Mutational analysis of a minibinder against a DUF4265 domain-containing protein

The target was a DUF4265 domain-containing protein from Actinomycetes.

Target sequence: MVFELETDAGGWPPVSSERVWAIGLGNDLYRVDNVPWFVRDLSVGDVVRAKAAGPDLNPVFVEMVERSDHVTIRLICRRQGPLEGDLARSLQPFTALGVYGEGAPQYGMLALDIAPSAPLDAIVATLRRGSEDGSWEYEEGRITQAWIEATAS

Starting minibinder sequence: MTEREKRALRELDRVVRFHKELAKYIAEAQGDEDGGIRFEYDTRFFYLVAVFFLDEKGRLRRLEIEELKPN

Here is the predicted structure of the unmutated complex.
């Protein structure tokens, strides 16, 4: 499944589209099956409508249909920080908390998929510690009310 | 300053720091254009459009805020 991206004159995102794995549900509906690097406001498990412009073309995102309770976080591992840009080392504390991650090494980026059953308070604390000690910086790609509450404490 | 304003400032700082680090990687991977590396970001606290201009060593030379407004 393809998500069209609005690339502006500054060149970000670096592509005009992102291909995301999805499970077809019928009736032009798809469940997102991997965590995005570039698409904003999207999480694993979201149900979307997508349509192909022709019989041999990948479906293109049309609209959000149903939100999952998964959170998407993106992280940039600092090359000059304690972890030296190492995405595997950056991922380790999150894997220990049951978080799934996918790396885009050319951008020093991890995309994190966080299930609603995950220990959100511990994950937030881990993200904050790594930002404070210079290991990484992070952004919120798609958040839930439970996540917002975890960050408020 | 209110608690909401304090949280918004912390979020703005985090967003700028994240995009500064990302801009360094982008410049290495595909070069920096004369127009800089432009990001558009919409959070629960603010809407930001910023352009990061890097030198040949990947250091931030100028940050241009095209838009910043509260949400």
């Amino acid at each position: 499944m393809v998500f069209e991206l609005e690339t502006d004159a500054g060149g970000w995102p670096p592509v005009s589209s992102e291909r995301v794995w999805a499970i077809g549900l019928g009736n032009d509906l798809y469940r997102v099956d991997n965590v995005p690097w570039f698409v904003r406001d999207l999480s694993v498990g979201d149900v979307v409508r997508a349509k192909a412009a022709g019989p041999d073309l990948n479906p293109v995102f049309v609209e959000m249909v149903e939100r999952s309770d998964h959170v998407t976080i993106r992280l940039i591992c600092r090359r000059q920080g304690p972890l030296e840009g190492d995405l595997a080392r950056s991922l380790q504390p999150f894997t220990a908390l049951g978080v799934y991650g996918e790396g885009a090494p050319q951008y020093g980026m991890l995309a994190l998929d966080i299930a609603p059953s995950a220990p959100l308070d511990a994950i937030v604390a881990t993200l904050r510690r790594g930002s404070e000690d210079g290991s990484w910086e992070y952004e919120e790609g798609r958040i839930t009310q439970a996540w917002i509450e975890a960050t408020a404490s | 300053m209110t608690e909401r304003e304090k949280r918004a400032l912390r979020e703005l700082d985090r967003v700028v720091r994240f995009h500064k680090e990302l801009a360094k990687y982008i410049a290495e991977a595909q070069g920096d254009e004369d127009g800089g590396i432009r990001f558009e970001y919409d959070t629960r606290f603010f809407y930001l459009v910023a352009v990061f201009f890097l030198d040949e060593k990947g250091r931030l030379r100028r940050l241009e805020i095209e838009e910043l407004k509260p949400n």

No measurements were involved; all structures and outcomes were computed predictions.

The first variant combined Arg17Lys, His19Asn, Leu22Lys and Tyr25Phe in the binder's first helix and was predicted to bind far worse than the starting design, which remained the incumbent. It could not be placed reliably on the target. Originally, binder Arg17 bonded to target Ser131 and Glu137, Leu22 lay against target Trp12, Ile76 and Tyr107, and Tyr25 hydrogen-bonded to the target backbone at Cys77. Putting a charge into a hydrophobic patch and removing the tyrosine hydroxyl were both plausible causes.

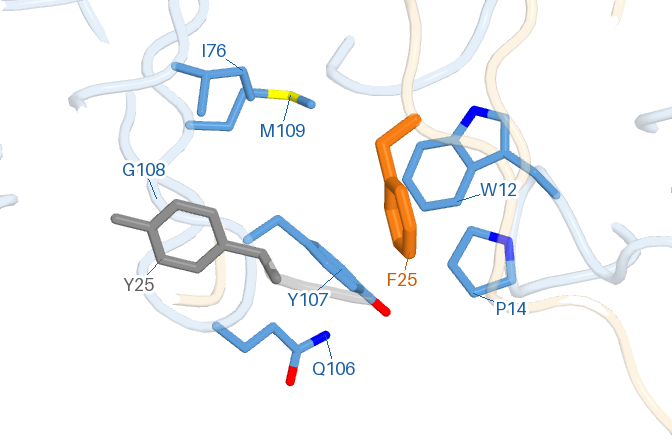
Tyr25Phe overlaid on the earlier pose, with the old side chain in gray, the new one in orange and target residues including Ile76, Tyr107 and Gly108 in blue. These views use one predicted model apiece and draw its polar contacts as dashes; the discussion ignores those that don't recur across predictions.

Tyr41Lys, in the binder's first strand, was predicted to be beneficial for binding and was carried forward. The tyrosine had rested against target Arg40 and Glu139, hydrogen-bonding to the latter. Lysine formed a salt bridge with Glu139 and a hydrogen bond to the target backbone at Glu140, despite lying near target Arg74. Binder His19 also gained a bond to Glu139 and binder Glu40 paired with target Arg40, while binder Phe39 left target Trp12. The gain may have reflected the new polar contacts, removal of a bulky ring, or both.

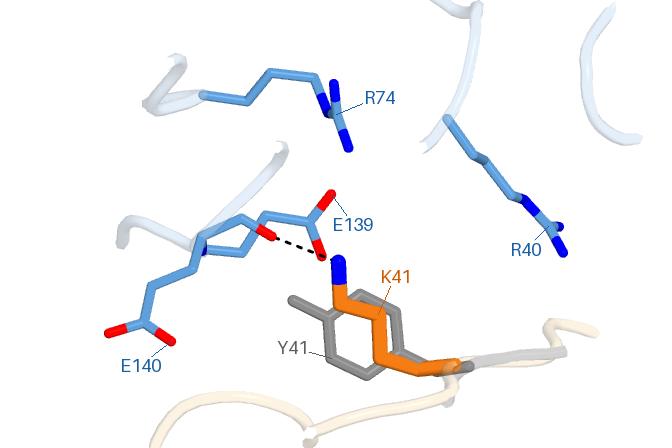
Tyr41Lys with target Arg40, Arg74, Glu139 and Glu140.

With Glu11His, Tyr25Leu, Ile26Ser and Glu40Tyr, the complex was expected to be much looser than the incumbent's. No dependable binding mode emerged. Binder Tyr25 and Ile26 had together covered target Trp12, Ile76 and Tyr107, so smaller side chains probably left this nonpolar surface poorly matched. The charge that paired with target Arg40 was removed too.

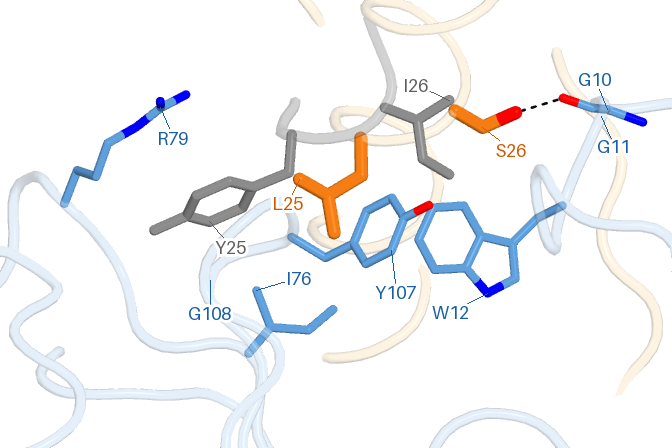
Tyr25Leu and Ile26Ser with target Trp12, Ile76, Arg79 and Tyr107.

Together, Phe18Arg, Glu21Met, Tyr25His and Arg38Tyr sharply reduced predicted binding and left the binder's position uncertain. Binder Phe18 had spanned two target strands, at Arg74 to Ile76 and Glu137 to Glu139, where a buried arginine would probably be costly. The variant also gave up the salt bridges from binder Glu21 to target Arg78 and from binder Arg38 to target Asp8.

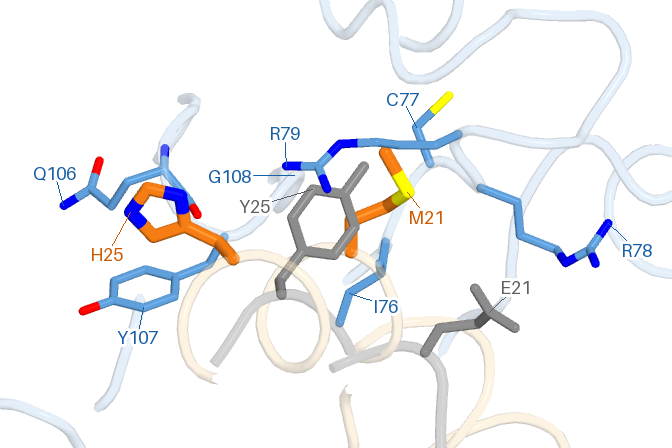
Tyr25His and Glu21Met overlaid on the earlier pose, with target Ile76, Cys77, Arg78 and Tyr107.

The variant carrying Phe18Leu and Gln30Trp was modelled as a severely compromised binder, with no well-defined complex. Binder Gln30 had only grazed target Gly11 and Pro14, whereas Phe18 was central to the interface. Leucine may have been a poor substitute for the broad aromatic ring, although crowding by the new tryptophan could not be excluded.

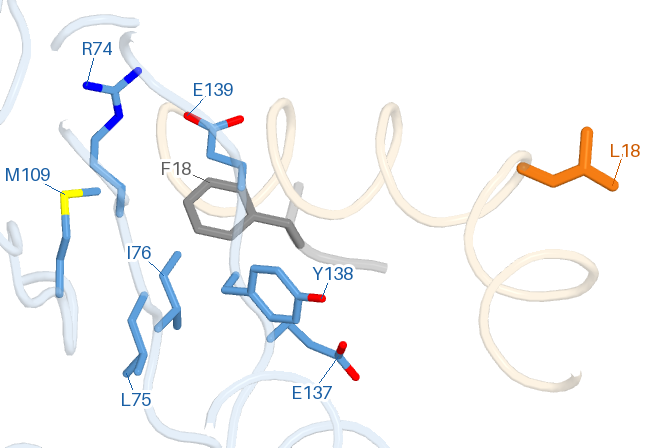
Phe18Leu overlaid on the earlier pose, with target Arg74 to Ile76 and Glu137 to Glu139.

According to the prediction, Phe39Lys alone made the binder far worse at holding the target, and its placement became unreliable. The incumbent's contacts did not explain this, since this first-strand residue only brushed target Asp8. Its ring may have supported the binder's own fold in a way that a charged side chain could not.

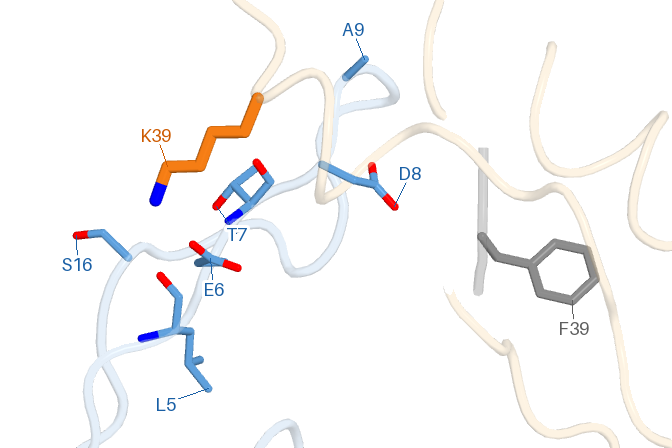
Phe39Lys overlaid on the earlier pose, with target Glu6, Thr7 and Asp8.

Relative to the incumbent, Glu21Gln was predicted to bind about the same and was not retained. Glutamine kept this helix position in contact with target Ile76 and Arg78, but lost the salt bridge to Arg78 and the contact with target Glu137. The charge appeared dispensable when side-chain length was preserved, perhaps because attraction to Arg78 had been offset by repulsion from Glu137.

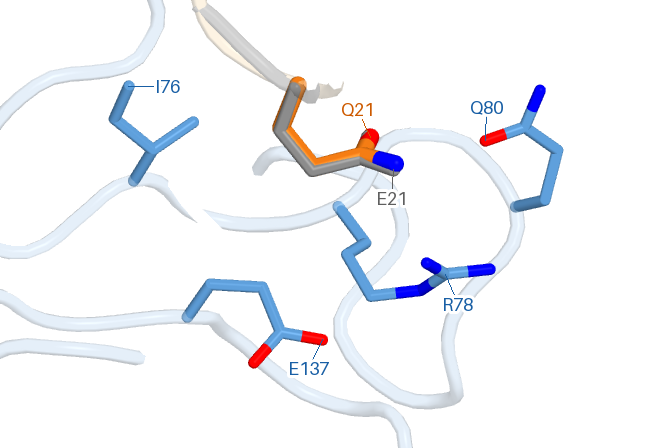
Glu21Gln with target Ile76, Arg78, Gln80 and Glu137.

The pair Arg7Glu and Lys41Ala was roughly neutral for computed binding, and the incumbent stood. Binder position 7, in the helix, had little contact with the target in either form. Alanine gave up the lysine's bonds to target Glu139 and Glu140, and binder Glu40 lost its salt bridge to target Arg40. Unless Arg7Glu compensated, those bonds contributed little, suggesting that Tyr41Lys had helped largely by removing the tyrosine.

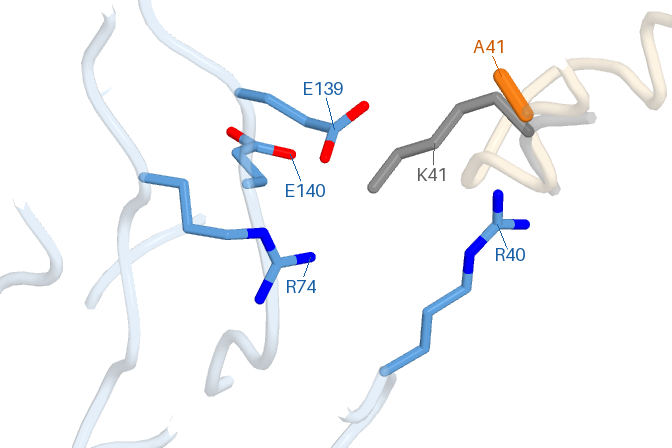
Lys41Ala with target Arg40, Arg74, Glu139 and Glu140.

The complex bearing Arg38Tyr was predicted to be far looser than the incumbent's, and its geometry was unresolved. Binder Arg38, in the first strand, had formed a salt bridge with Asp8 in a target loop, which a neutral tyrosine could not reproduce. Because the mutation was made alone, it pointed to a need for the arginine's charge or reach.

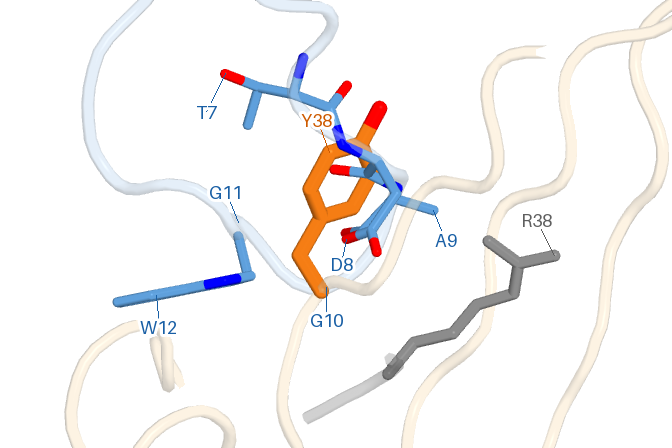
Arg38Tyr overlaid on the earlier pose, with target Asp8, Gly10 and Trp12.

In combination, Glu33Leu and Lys41Asn boosted predicted binding, and both entered the incumbent. Binder position 33, in a loop, made no persistent target contact before or after. Asn41 only skimmed target Arg40 and Glu139, and the bonds gained with Tyr41Lys disappeared, but binder Phe39 returned to target Trp12. That aromatic contact may have outweighed the polar losses, though neither mutation could be credited separately.

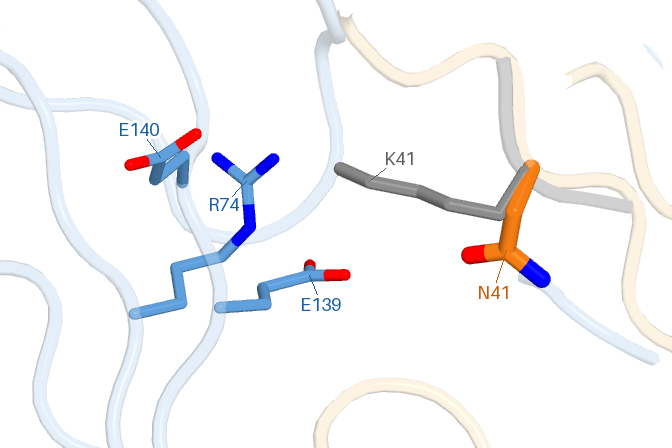
Lys41Asn with target Arg74, Glu139 and Glu140.

The variant with Arg17Asn, Tyr25Trp, Glu28Asp and Ala29Tyr behaved in the prediction as a much poorer binder. Binder Asn17 still touched target Glu137 but lacked the arginine's salt bridge to it and hydrogen bond to target Ser131. Trp25 kept the bond to target Cys77 but lost target Ile76, Asp28 still paired with target Arg79, and Tyr29 met target Gln106. The binder shifted, possibly to accommodate the larger rings, and its new contacts with target Trp12 and Arg40 evidently did not compensate.

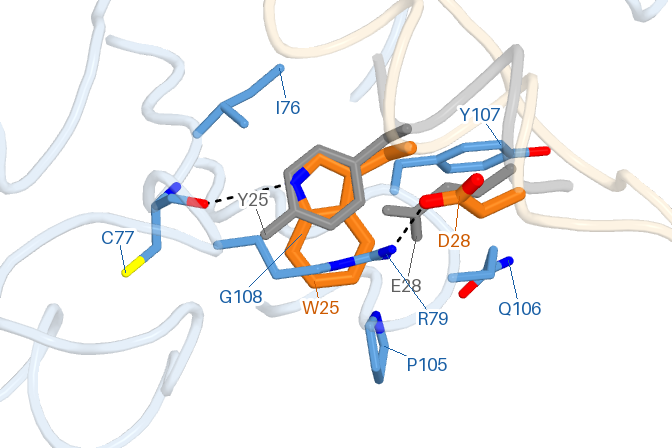
Tyr25Trp and Glu28Asp with target Ile76, Cys77, Arg79 and Tyr107.

Glu40Lys, by the prediction, made the binder little better or worse at holding the target and was not adopted. The glutamate, in the first strand, had reached target Arg40 through a backbone hydrogen bond. Lysine instead formed a salt bridge with target Glu6, and binder Asn41 gained a hydrogen bond to target Glu139. These polar contacts, which compete with water, apparently amounted to an even trade.

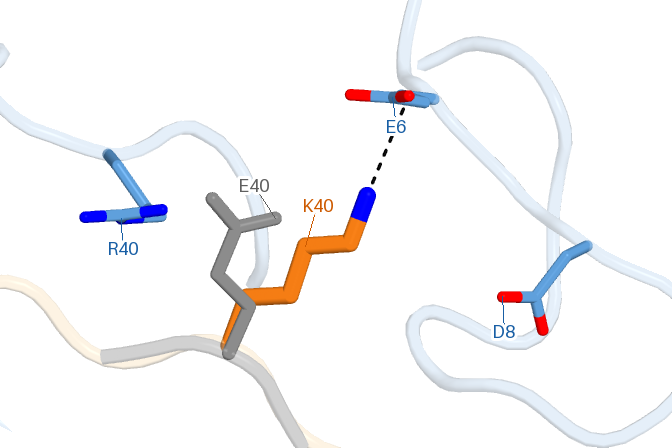
Glu40Lys with target Glu6, Asp8 and Arg40.

Compared with the incumbent, a variant combining Arg14Tyr, Glu21Phe, Tyr25Arg and Ala29Leu was expected to bind far worse. It adopted no trustworthy orientation. The helix no longer carried the charges that had linked binder Arg14 to target Glu140 and binder Glu21 to target Arg78. An arginine at position 25 may also have been repelled by target Arg79.

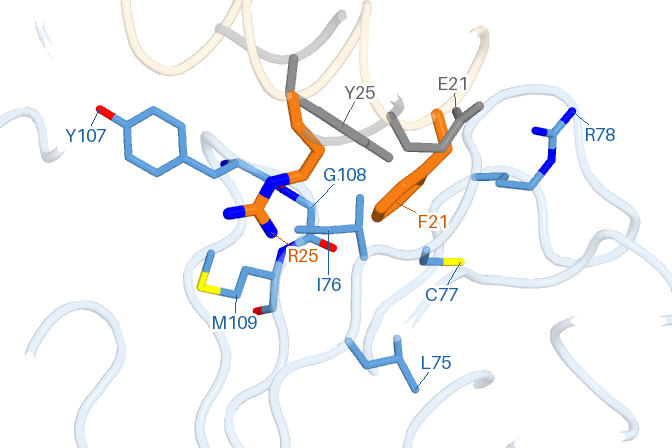
Tyr25Arg and Glu21Phe overlaid on the earlier pose, with target Ile76, Cys77, Arg78 and Tyr107.

The combination of His19Tyr, Glu40Lys, Asn41Lys and Arg61Gln was beneficial for modelled binding and became the incumbent. From the helix, binder Tyr19 hydrogen-bonded to target Glu139, which histidine had scarcely reached. Binder Lys40 paired with target Glu6, and Lys41 restored the bonds to target Glu139 and the Glu140 backbone. Position 61, in the third strand, stayed off the interface. Binder Glu21 regained contact with target Glu137, while binder Arg44 lost bonds to target Glu140 and Thr151. Better matching of the target's acidic groups was a plausible explanation, although Glu40Lys alone had been neutral.

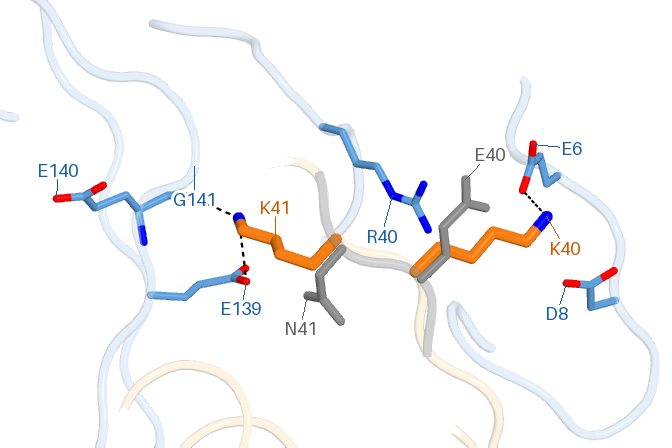
Asn41Lys and Glu40Lys with target Glu6, Arg40, Glu139 and Glu140.

With Leu22Tyr, Tyr25Arg, Phe39Leu and Lys40Arg, the computed complex was much looser than the incumbent's. Binder positions 22, 39 and 40 kept their target partners. Arg25 preserved the hydrogen bond to target Cys77, but lost contact with target Ile76 and brought a positive charge close to target Arg79. This was the most visible defect, though the retained contacts may also have fitted less well.

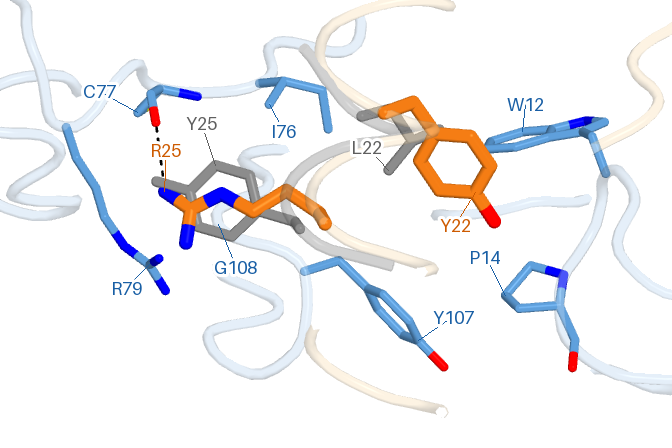
Tyr25Arg and Leu22Tyr with target Trp12, Ile76, Cys77 and Arg79.

The helix mutations Glu11Arg and Glu21Asp together greatly reduced predicted binding. Binder Arg11 replaced a repulsion from target Glu140 with a salt bridge and hydrogen-bonded to target Thr151. The shorter Asp21 still paired with target Arg78 but placed its charge near target Glu137. The binder moved, breaking the links from its Arg14, Tyr19 and Arg44 to target Glu140, Glu139 and Ile143, respectively. Arg11 may have competed with Arg14 for Glu140, or Asp21 may have pulled the helix out of place.

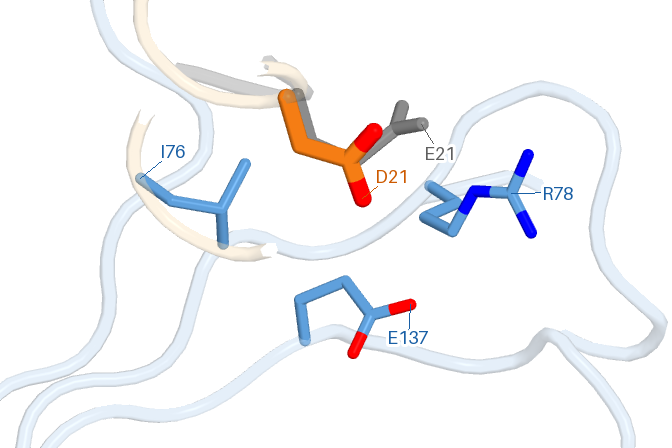
Glu21Asp with target Ile76, Arg78 and Glu137.

The variant bearing Phe18Tyr, Lys40Asp, Lys41Ala and Arg44Ser was modelled as a greatly weakened binder that lacked a clear position on the target. Tyrosine added a hydroxyl at the closely surrounded Phe18 site, and aspartate put a negative charge where lysine had paired with target Glu6. Serine was probably too short to replace the binder's loop residue Arg44 against target Ile143 and Ile148. Lys41Ala, tolerated earlier, seemed a less likely cause.

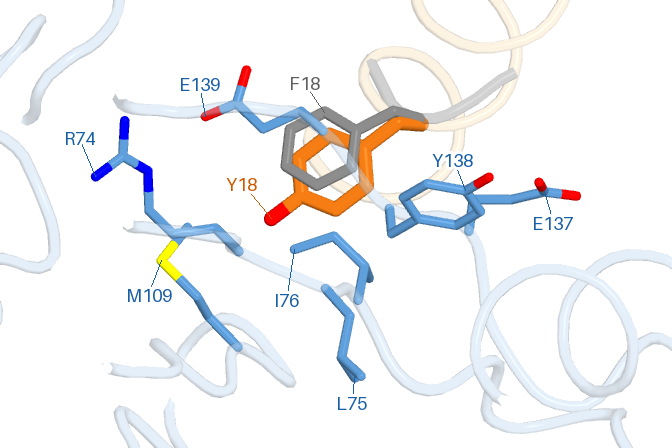
Phe18Tyr overlaid on the earlier pose, with target Arg74, Ile76, Met109 and Tyr138.

According to the prediction, Arg14Phe, Glu21Ser, Tyr25Asn and Phe39His left the binder far less able to hold the target. No convincing arrangement was found. Phenylalanine could not replace the side-chain bonds from binder Arg14 to target Glu140 and the Tyr138 backbone. The other three mutations probably reduced coverage of target Ile76, Tyr107 and Trp12.

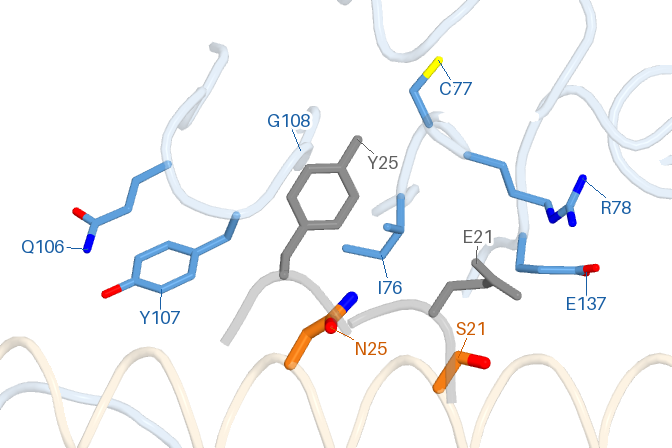
Tyr25Asn and Glu21Ser overlaid on the earlier pose, with target Ile76, Cys77, Arg78 and Tyr107.

Relative to the incumbent, the variant with Phe18Lys, Tyr25Glu, Arg38Met and Arg44Ile was predicted to bind far worse, and its binding mode was indeterminate. Two extensively contacting rings in the binder's helix became charged side chains, which are costly to bury against target Ile76. Methionine at position 38 also could not form the salt bridge with target Asp8. The individual contributions were not separable.

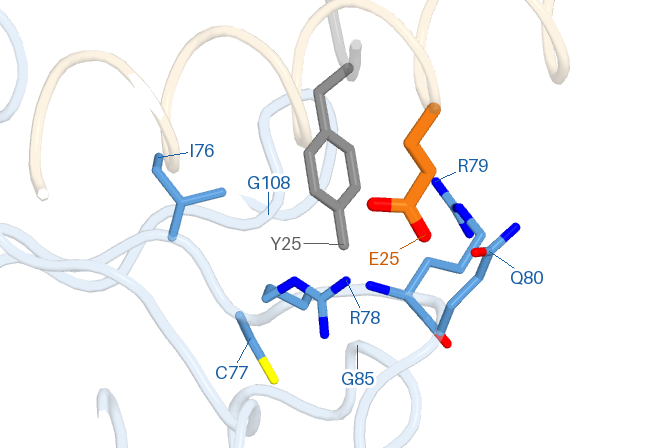
Tyr25Glu overlaid on the earlier pose, with target Ile76, Cys77, Arg78 and Arg79.

The best design overall carried His19Tyr, Glu33Leu, Glu40Lys, Tyr41Lys and Arg61Gln. It was predicted to bind far better than the starting design, and its interface was modelled with confidence.

Final sequence: MTEREKRALRELDRVVRFYKELAKYIAEAQGDLDGGIRFKKDTRFFYLVAVFFLDEKGRLQRLEIEELKPN

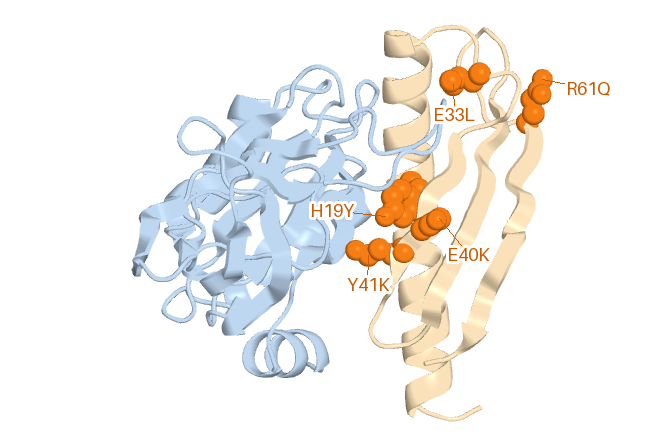
The final complex, with the target in pale blue, the binder in pale orange and side chains that differ from the start as orange spheres.

Overall, the predictions favored a helix presenting Phe18 across the target strands, nonpolar Leu22 and Ile26 against target Trp12 and its neighbors, and Tyr25 against target Ile76 and Tyr107 with a hydrogen bond to the Cys77 backbone. Around this core, binder Arg14 and Arg17 paired with target Glu140 and Glu137, and binder Glu28 with target Arg79. Support for these residues came from their contacts and from combined mutations. Single mutations gave firmer evidence for arginine at binder position 38, facing target Asp8, for phenylalanine at 39, near target Trp12, and for either glutamate or glutamine at 21.

The predicted gains came from outside the hydrophobic core, with lysine or a smaller residue replacing tyrosine at binder position 41, and with a combination that set binder Tyr19, Lys40 and Lys41 against target Glu139 and Glu6. The predictions argued against charging or resizing the core side chains, removing Arg38, or accepting a new salt bridge at the expense of established contacts.